Client: A tyrosine stands out on the helical face of my target, Cell wall / vacuolar inhibitor of fructosidase 1 from Hibiscus trionum.

The target sequence is MSLGQLPYESTCKQTPFYDLCVSMLGSDPRGSSATVSELGLIAARSVFATASGTLYQIATLLRSATDPNLKKALSGCVDSYNTITKTDIPAAIEALETNNPKKAVSSAADAANEAQRCEDGFGGKSPVSDNNKMVHDRAVILQSIASLLH

My starting 76-residue minibinder is MRVKFPDDDPYEAFPAQYAWLLAHYPGADDESAMRLFSKFLEVLVELGITEITEEEMEERFEKIIEEDPELKRVFQ

Predicted complex (target, then binder):
Amino acid sequence: MSLGQLPYESTCKQTPFYDLCVSMLGSDPRGSSATVSELGLIAARSVFATASGTLYQIATLLRSATDPNLKKALSGCVDSYNTITKTDIPAAIEALETNNPKKAVSSAADAANEAQRCEDGFGGKSPVSDNNKMVHDRAVILQSIASLLH
Amino acid sequence: MRVKFPDDDPYEAFPAQYAWLLAHYPGADDESAMRLFSKFLEVLVELGITEITEEEMEERFEKIIEEDPELKRVFQ
Repeated sequence: MSLGQLPYESTCKQTPFYDLCVSMLGSDPRGSSATVSELGLIAARSVFATASGTLYQIATLLRSATDPNLKKALSGCVDSYNTITKTDIPAAIEALETNNPKKAVSSAADAANEAQRCEDGFGGKSPVSDNNKMVHDRAVILQSIASLLH
Repeated sequence: MRVKFPDDDPYEAFPAQYAWLLAHYPGADDESAMRLFSKFLEVLVELGITEITEEEMEERFEKIIEEDPELKRVFQ
């Protein structure tokens, strides 16, 4: 076993979620040799895939919900997660690919805010708190990585 | 491979499926890959699919590509 100086470890120290960042970037075989910009793309893809899974869970809960207040909150989450997967993350990836780190930062920040908006819509009784936290924290990691580019 | 939803760990299942998509279509840009995957998610929800094999997943990707002119141009 090698005590590696993995390139993303130094990047992850500059995020608020070191362990999650290392797990996230280490799961991609390109992470061991990636530039900071490439680490941003890896993170963005992770946010997209994780948010897609959360959207699936939200949509599944919505199909079976009968309480009108729960249905309203879950519908708001569908809107938030559509924004994340169809607007925010695509914009962040395009921004990273076209060397526009300020746009990548703002897009990632919006994705984090959308996950939090979904969580807040339940008035403290969210059935998807773990899902929202995992997406939120990954989006913050993406935001942090993009911030390193300028 | 057999992937279960929603009682499985969706944080691992969907990332693994997206990674598979990217590896299976290595020339695809991220915008096209994300469009394909988002339509796949809609199919899973619409049909109530809670378990899928790699072969079935590939068949669904191919069907989505064939029915979407933008994806068809990219993935042809």

How do they meet?

Consultant: That tyrosine, Tyr56, and the target's Phe48 lie against hydrophobic side chains from two binder helices. All structures and outcomes here are computed by a model, not measured in a laboratory.

Client: What does p.Glu42Pro do to the binder's affinity?

Consultant: It lowers predicted affinity sharply. Glu42, in helix 2, forms a salt bridge with the target's Lys86, whereas the mutant has no reliable pose. Proline removes the charge and, lacking a backbone NH, probably disrupts the helix.

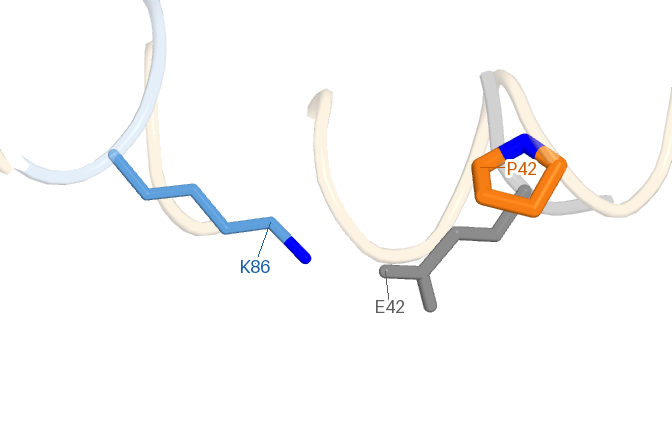
Mutation p.Glu42Pro overlaid on the parent's pose near Lys86, with the old side chain gray, the new one orange and target residues blue. The close-ups each come from a single predicted structure, whose polar contacts are dashed; the text follows the consensus of the predictions, so the two can differ.

Client: Does the candidate with p.Phe14Val, p.Tyr18Trp and p.Glu46Gln outperform the parent?

Consultant: No, it is predicted to underperform. In helix 1, Val14 keeps the phenylalanine's contacts with the target's Gly53 and Tyr56 and adds Ser52, while Trp18 keeps Phe48 and Ala49 but loses Arg45. Position 46 only grazes Arg63 either way. The reshaped helix may fit less snugly, but no single mutation can be blamed.

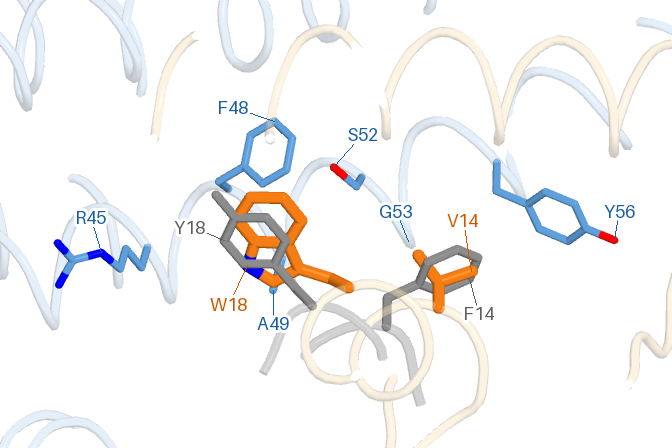
Mutations p.Phe14Val and p.Tyr18Trp beside target Arg45, Phe48, Ala49 and Tyr56.

Client: What is the expected outcome of p.Asp30Asn with p.Phe37His?

Consultant: Binding is likely much impaired. In helix 2, Asn30 trades a salt bridge to the target's Arg45 for a hydrogen bond to Glu97. His37, smaller and more polar than phenylalanine, keeps Phe48 but loses Ser52. Either loss could outweigh relieving the repulsion between Asp30 and Glu97.

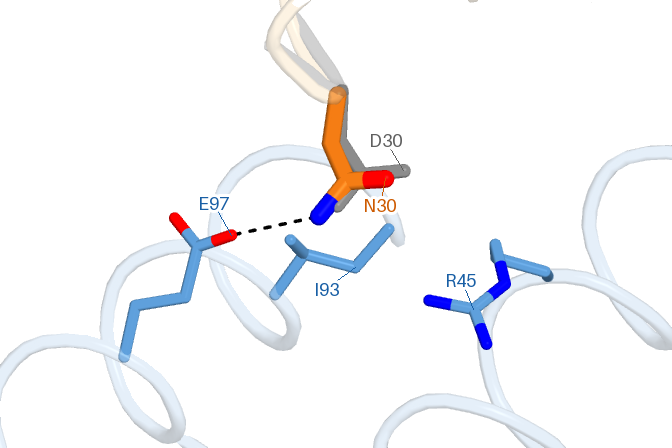
Mutation p.Asp30Asn among target Arg45, Ile93 and Glu97.

Client: Gain, loss or no change from p.Asp7Phe?

Consultant: A predicted gain, so this becomes the parent. The loop's Asp7 has no steady partner, whereas Phe7 rests against the target's Gln57, and the binder's Phe14 now also reaches Ser52. The ring plausibly extends the buried surface at the site's edge.

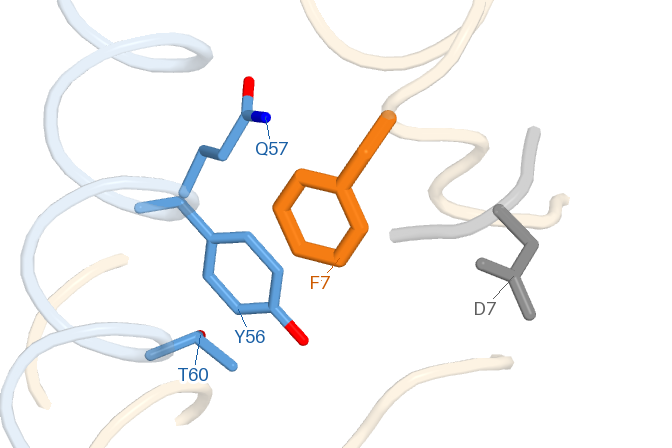
Mutation p.Asp7Phe near target Tyr56, Gln57 and Thr60, with the old binder overlaid on the new pose.

Client: Is the p.Pro15Arg candidate a stronger binder?

Consultant: No, it is predicted to be far weaker. Pro15, in helix 1, sits against the target's Ala49, which arginine only brushes. A compact ring may suit that spot in this parent, though so small a contact change hardly explains the drop.

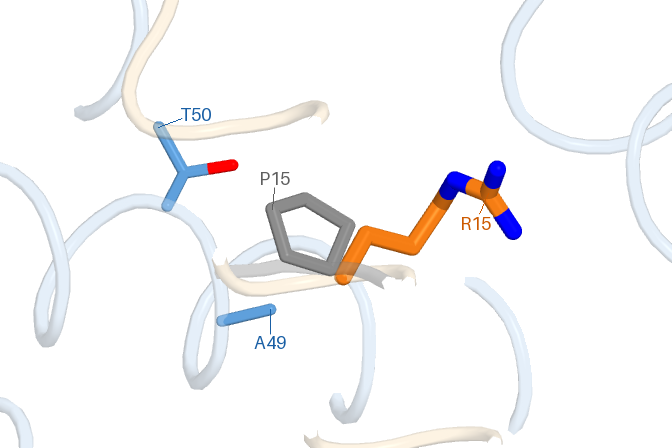
Mutation p.Pro15Arg beside target Ala49 and Thr50.

Client: How does p.Leu47Arg affect affinity?

Consultant: Predicted affinity holds steady, and the parent stays. Leu47, in helix 2, hardly reaches the target's Arg63, and Arg47 has no lasting contact, suggesting a peripheral position. The binder's Phe14 loses Ser52 and Tyr18 loses Arg45 without evident cost.

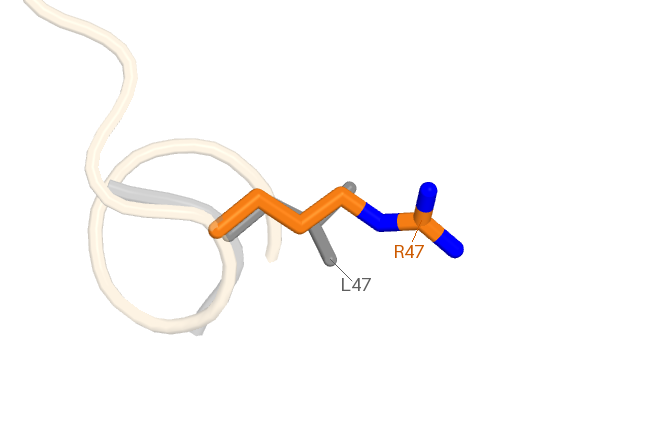
Mutation p.Leu47Arg, with no target residue close enough to draw.

Client: Do p.Phe5His, p.Asp30Glu and p.Phe37Ile together outperform the parent?

Consultant: No, they underperform badly in the prediction, with no trustworthy pose. The original side chains meet the target at Tyr56 (from Phe5, in the strand), Arg45 (from Asp30), and Phe48 and Ser52 (from Phe37). Glutamate keeps the charge but is longer, and isoleucine lacks the flat ring. Which change matters is unresolved.

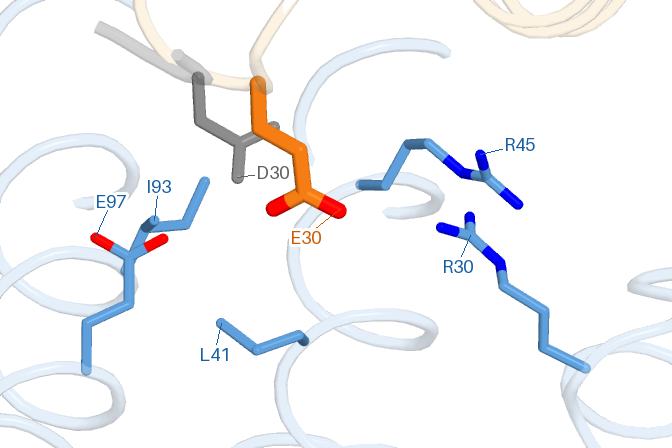
Mutation p.Asp30Glu near target Arg45, Ile93 and Glu97.

Client: What should I expect from p.Gln17Leu, p.Glu31Lys and p.Ser38Leu?

Consultant: Likely improved binding, and all three carry forward. Positions 17 and 31 make no steady target contact before or after. In helix 2, Ser38 only skims the target's Phe48 and Lys86, while Leu38 nestles against both and Thr85. Filling that space with a hydrophobic side chain is a plausible cause, though it is not isolated. The binder's Tyr18 loses Arg45.

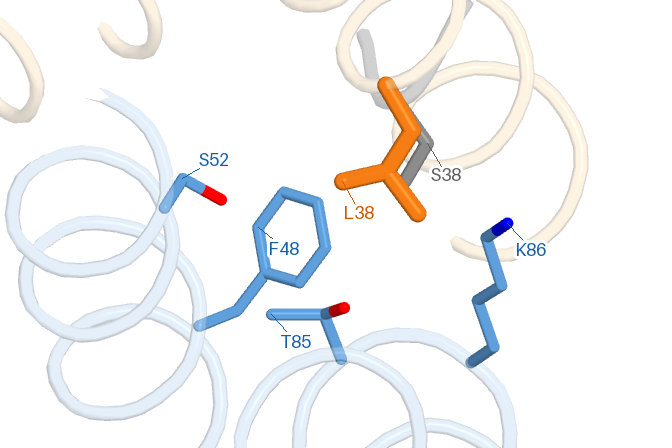
Mutation p.Ser38Leu among target Phe48, Ser52, Thr85 and Lys86.

Client: Gain, loss or no change from p.Phe14Val, p.Pro15Glu and p.Tyr18Met?

Consultant: A large predicted loss. Val14 shifts from the target's Ser52, Gly53 and Tyr56 to Phe48 and Ala49. Glu15 leaves Ala49 and just grazes Arg45, while Met18 retains only a faint touch on Phe48. The binder's Pro6 gains Tyr56, but Tyr11 loses Asn131 and Leu41 loses Leu55. Without two of its aromatic rings, helix 1 seems to sit differently.

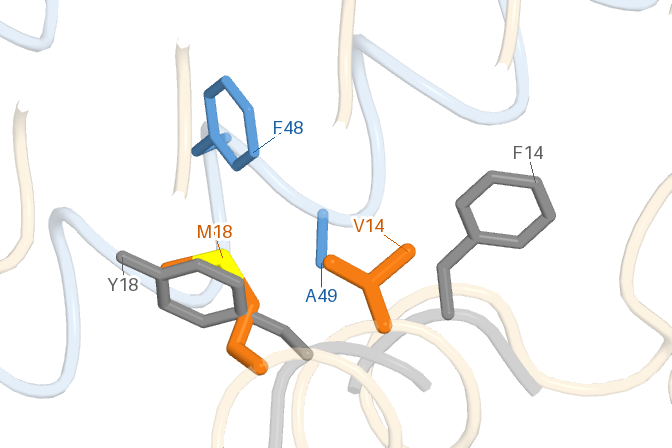
Mutations p.Phe14Val and p.Tyr18Met near target Phe48 and Ala49, with the old binder overlaid on the new pose.

Client: Is the candidate with p.Arg2Asn and p.Phe5Tyr a stronger binder?

Consultant: Yes, it is predicted stronger and becomes the parent. Neither position steadily touches the target in either design, Phe5 having already left Tyr56, so contacts don't explain the gain. The salt bridge from the binder's Glu42 to Lys86 even disappears, suggesting it is dispensable.

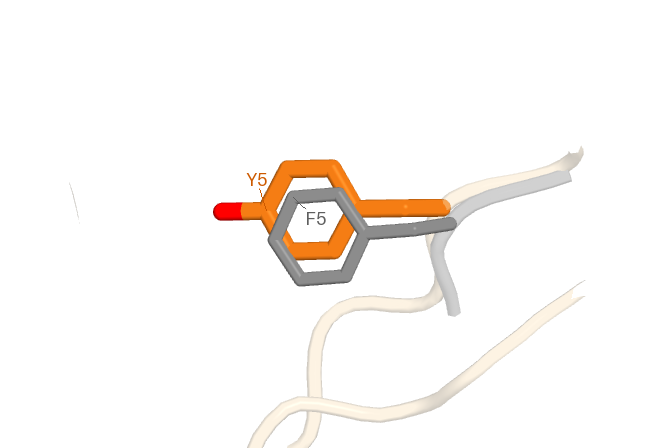
Mutation p.Phe5Tyr, with no target residue within drawing range.

Client: What do p.Pro15Arg and p.Gly27Lys do to affinity?

Consultant: Nothing meaningful in the prediction, so neither is kept. Arg15 exchanges proline's packing on the target's Ala49 for glancing contacts with Ser27, Ala49 and Thr50. Loop position 27 of the binder stays clear of the target. Either this parent tolerates arginine better or the lysine compensates.

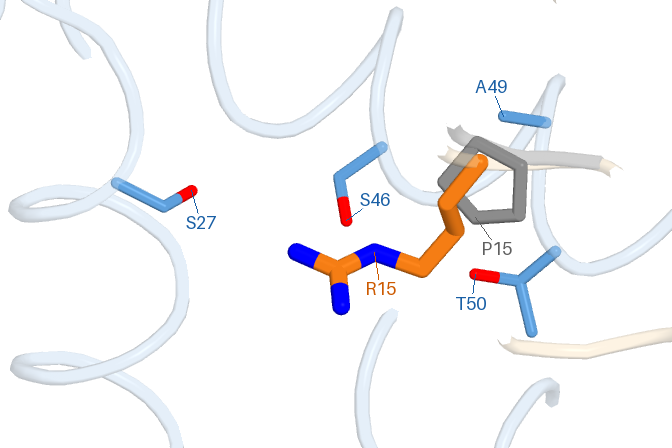
Mutation p.Pro15Arg near target Ser27, Ser46, Ala49 and Thr50.

Client: Does combining p.Phe7Tyr and p.Leu22Tyr outperform the parent?

Consultant: No, it is modelled to bind less well. Phe7 now lies against the target's Tyr56, and Tyr7 loses that contact. Position 22, in helix 1, only brushes Arg45 with either residue. The added hydroxyl at position 7 may disfavor burial, though the second mutation could contribute.

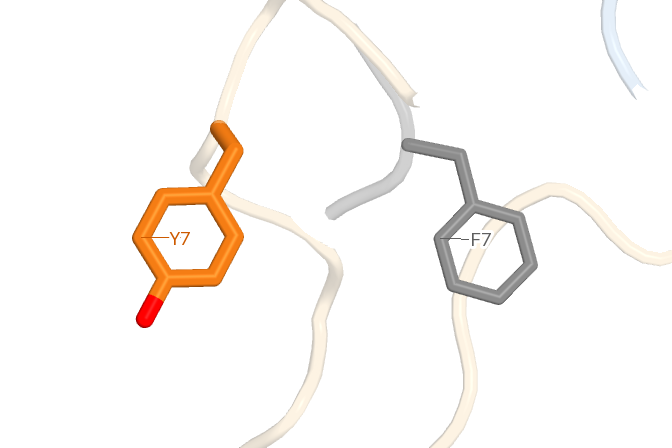
Mutation p.Phe7Tyr, with the old binder overlaid on the new pose and no target residue near enough to draw.

Client: What is the outlook for p.Tyr11His, p.Leu38Phe and p.Ile49Phe?

Consultant: Binding is likely severely impaired. In helix 1, His11 keeps the target's Met134, loses Thr50, and adds Asn131 and a backbone hydrogen bond with Arg138. Phe38 adds Ser52 and Tyr56, but Phe49 loses the loop's backbone hydrogen bond to Tyr56. The binder's Phe7 and Pro10 also leave Tyr56, while Glu12, Phe14 and Pro15 gain partners. That suggests a shifted pose whose new contacts don't repay the losses.

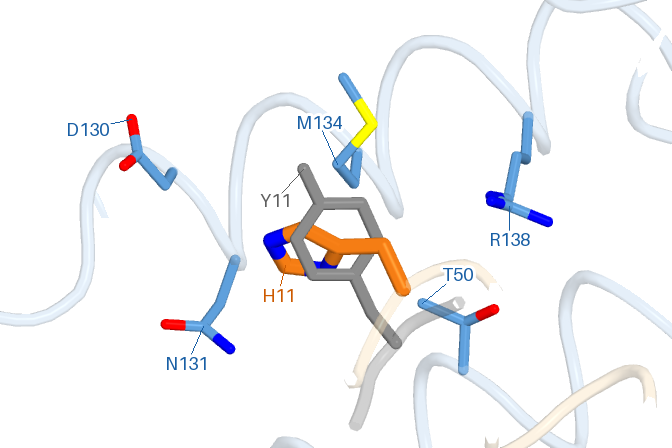
Mutation p.Tyr11His near target Thr50, Asn131, Met134 and Arg138, with the old binder overlaid on the new pose.

Client: Gain, loss or no change from p.Phe7Leu with p.Phe37Tyr?

Consultant: A predicted loss. Leu7 still meets the target's Tyr56, and Tyr37 still meets Phe48 and Ser52. However, the binder's Leu41 loses Leu55 and Tyr56, and Phe14 loses Ser52. The extra hydroxyl or the smaller loop residue may loosen neighboring packing.

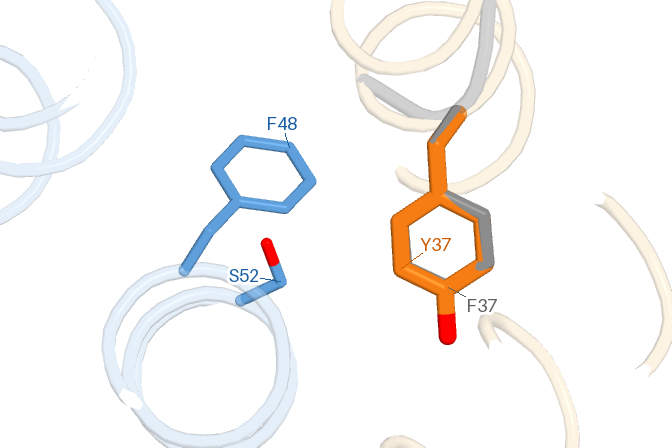
Mutation p.Phe37Tyr beside target Phe48 and Ser52.

Client: Is p.Pro15Arg alone a stronger binder than this parent?

Consultant: No, it is predicted to bind about as well, and proline stays. Arg15 again only skims the target's Ala49, so Lys27 is not needed for tolerance. The mutation that badly hurts an earlier parent is neutral here, perhaps because the changes adopted since then steady the complex.

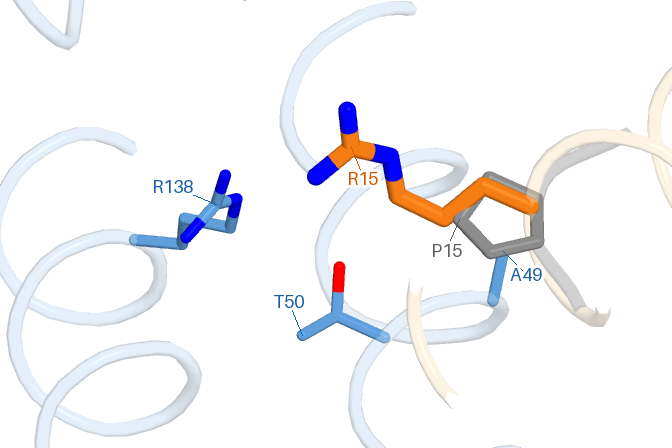
Mutation p.Pro15Arg near target Ala49, Thr50 and Arg138.

Client: What do p.Phe14Ala, p.Pro15Asn and p.Leu38Phe do to affinity?

Consultant: They lower predicted affinity greatly. Ala14 gives up packing on the target's Ser52, Gly53 and Tyr56, merely grazing Ala49 and Gly53. Asn15 swaps Ala49 for hydrogen bonds to Ser46 and Thr50. Phe38 keeps Lys86 and gains Leu55 but leaves Phe48 and Thr85. The binder's Pro10 and Leu41 lose contacts too. The new hydrogen bonds apparently cannot replace so much packing.

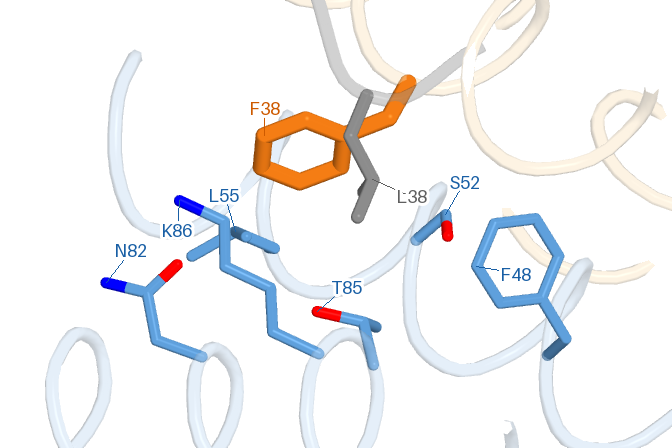
Mutation p.Leu38Phe among target Phe48, Leu55, Thr85 and Lys86.

Client: Which design is best overall?

Consultant: The one carrying p.Arg2Asn, p.Phe5Tyr, p.Asp7Phe, p.Gln17Leu, p.Glu31Lys and p.Ser38Leu. It is predicted to bind far better than the start, with a confidently modelled interface.

Its sequence is MNVKYPFDDPYEAFPALYAWLLAHYPGADDKSAMRLFLKFLEVLVELGITEITEEEMEERFEKIIEEDPELKRVFQ

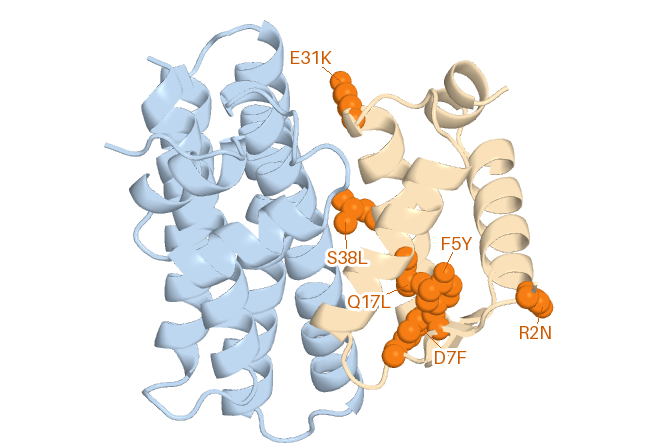
The final complex, with the target pale blue, the binder pale orange and side chains that differ from the start as orange spheres.

Client: So what does this target want from a binder?

Consultant: The predictions favor broad hydrophobic cover of its Phe48 and Tyr56. Around Tyr56, that means the binder's Phe7, Pro10, Phe14, Leu41, Leu44 and Val45, plus a backbone hydrogen bond from Ile49. Around Phe48, it means Tyr18, Met34, Phe37 and a medium-sized aliphatic side chain at 38. At the edges, Tyr11 covers the target's Thr50 and Met134, and Asp30 pairs with Arg45.

The predictions disfavor proline at binder position 42. They also disfavor shrinking Phe14, replacing Phe7, Tyr18, Asp30 or Phe37, and enlarging Leu38 to phenylalanine, although that evidence comes from combined mutations. Position 47 accepts arginine, while position 15 does so only in some backgrounds. Above all, they favor preserving the packing on the two target rings over collecting new hydrogen bonds at the rim.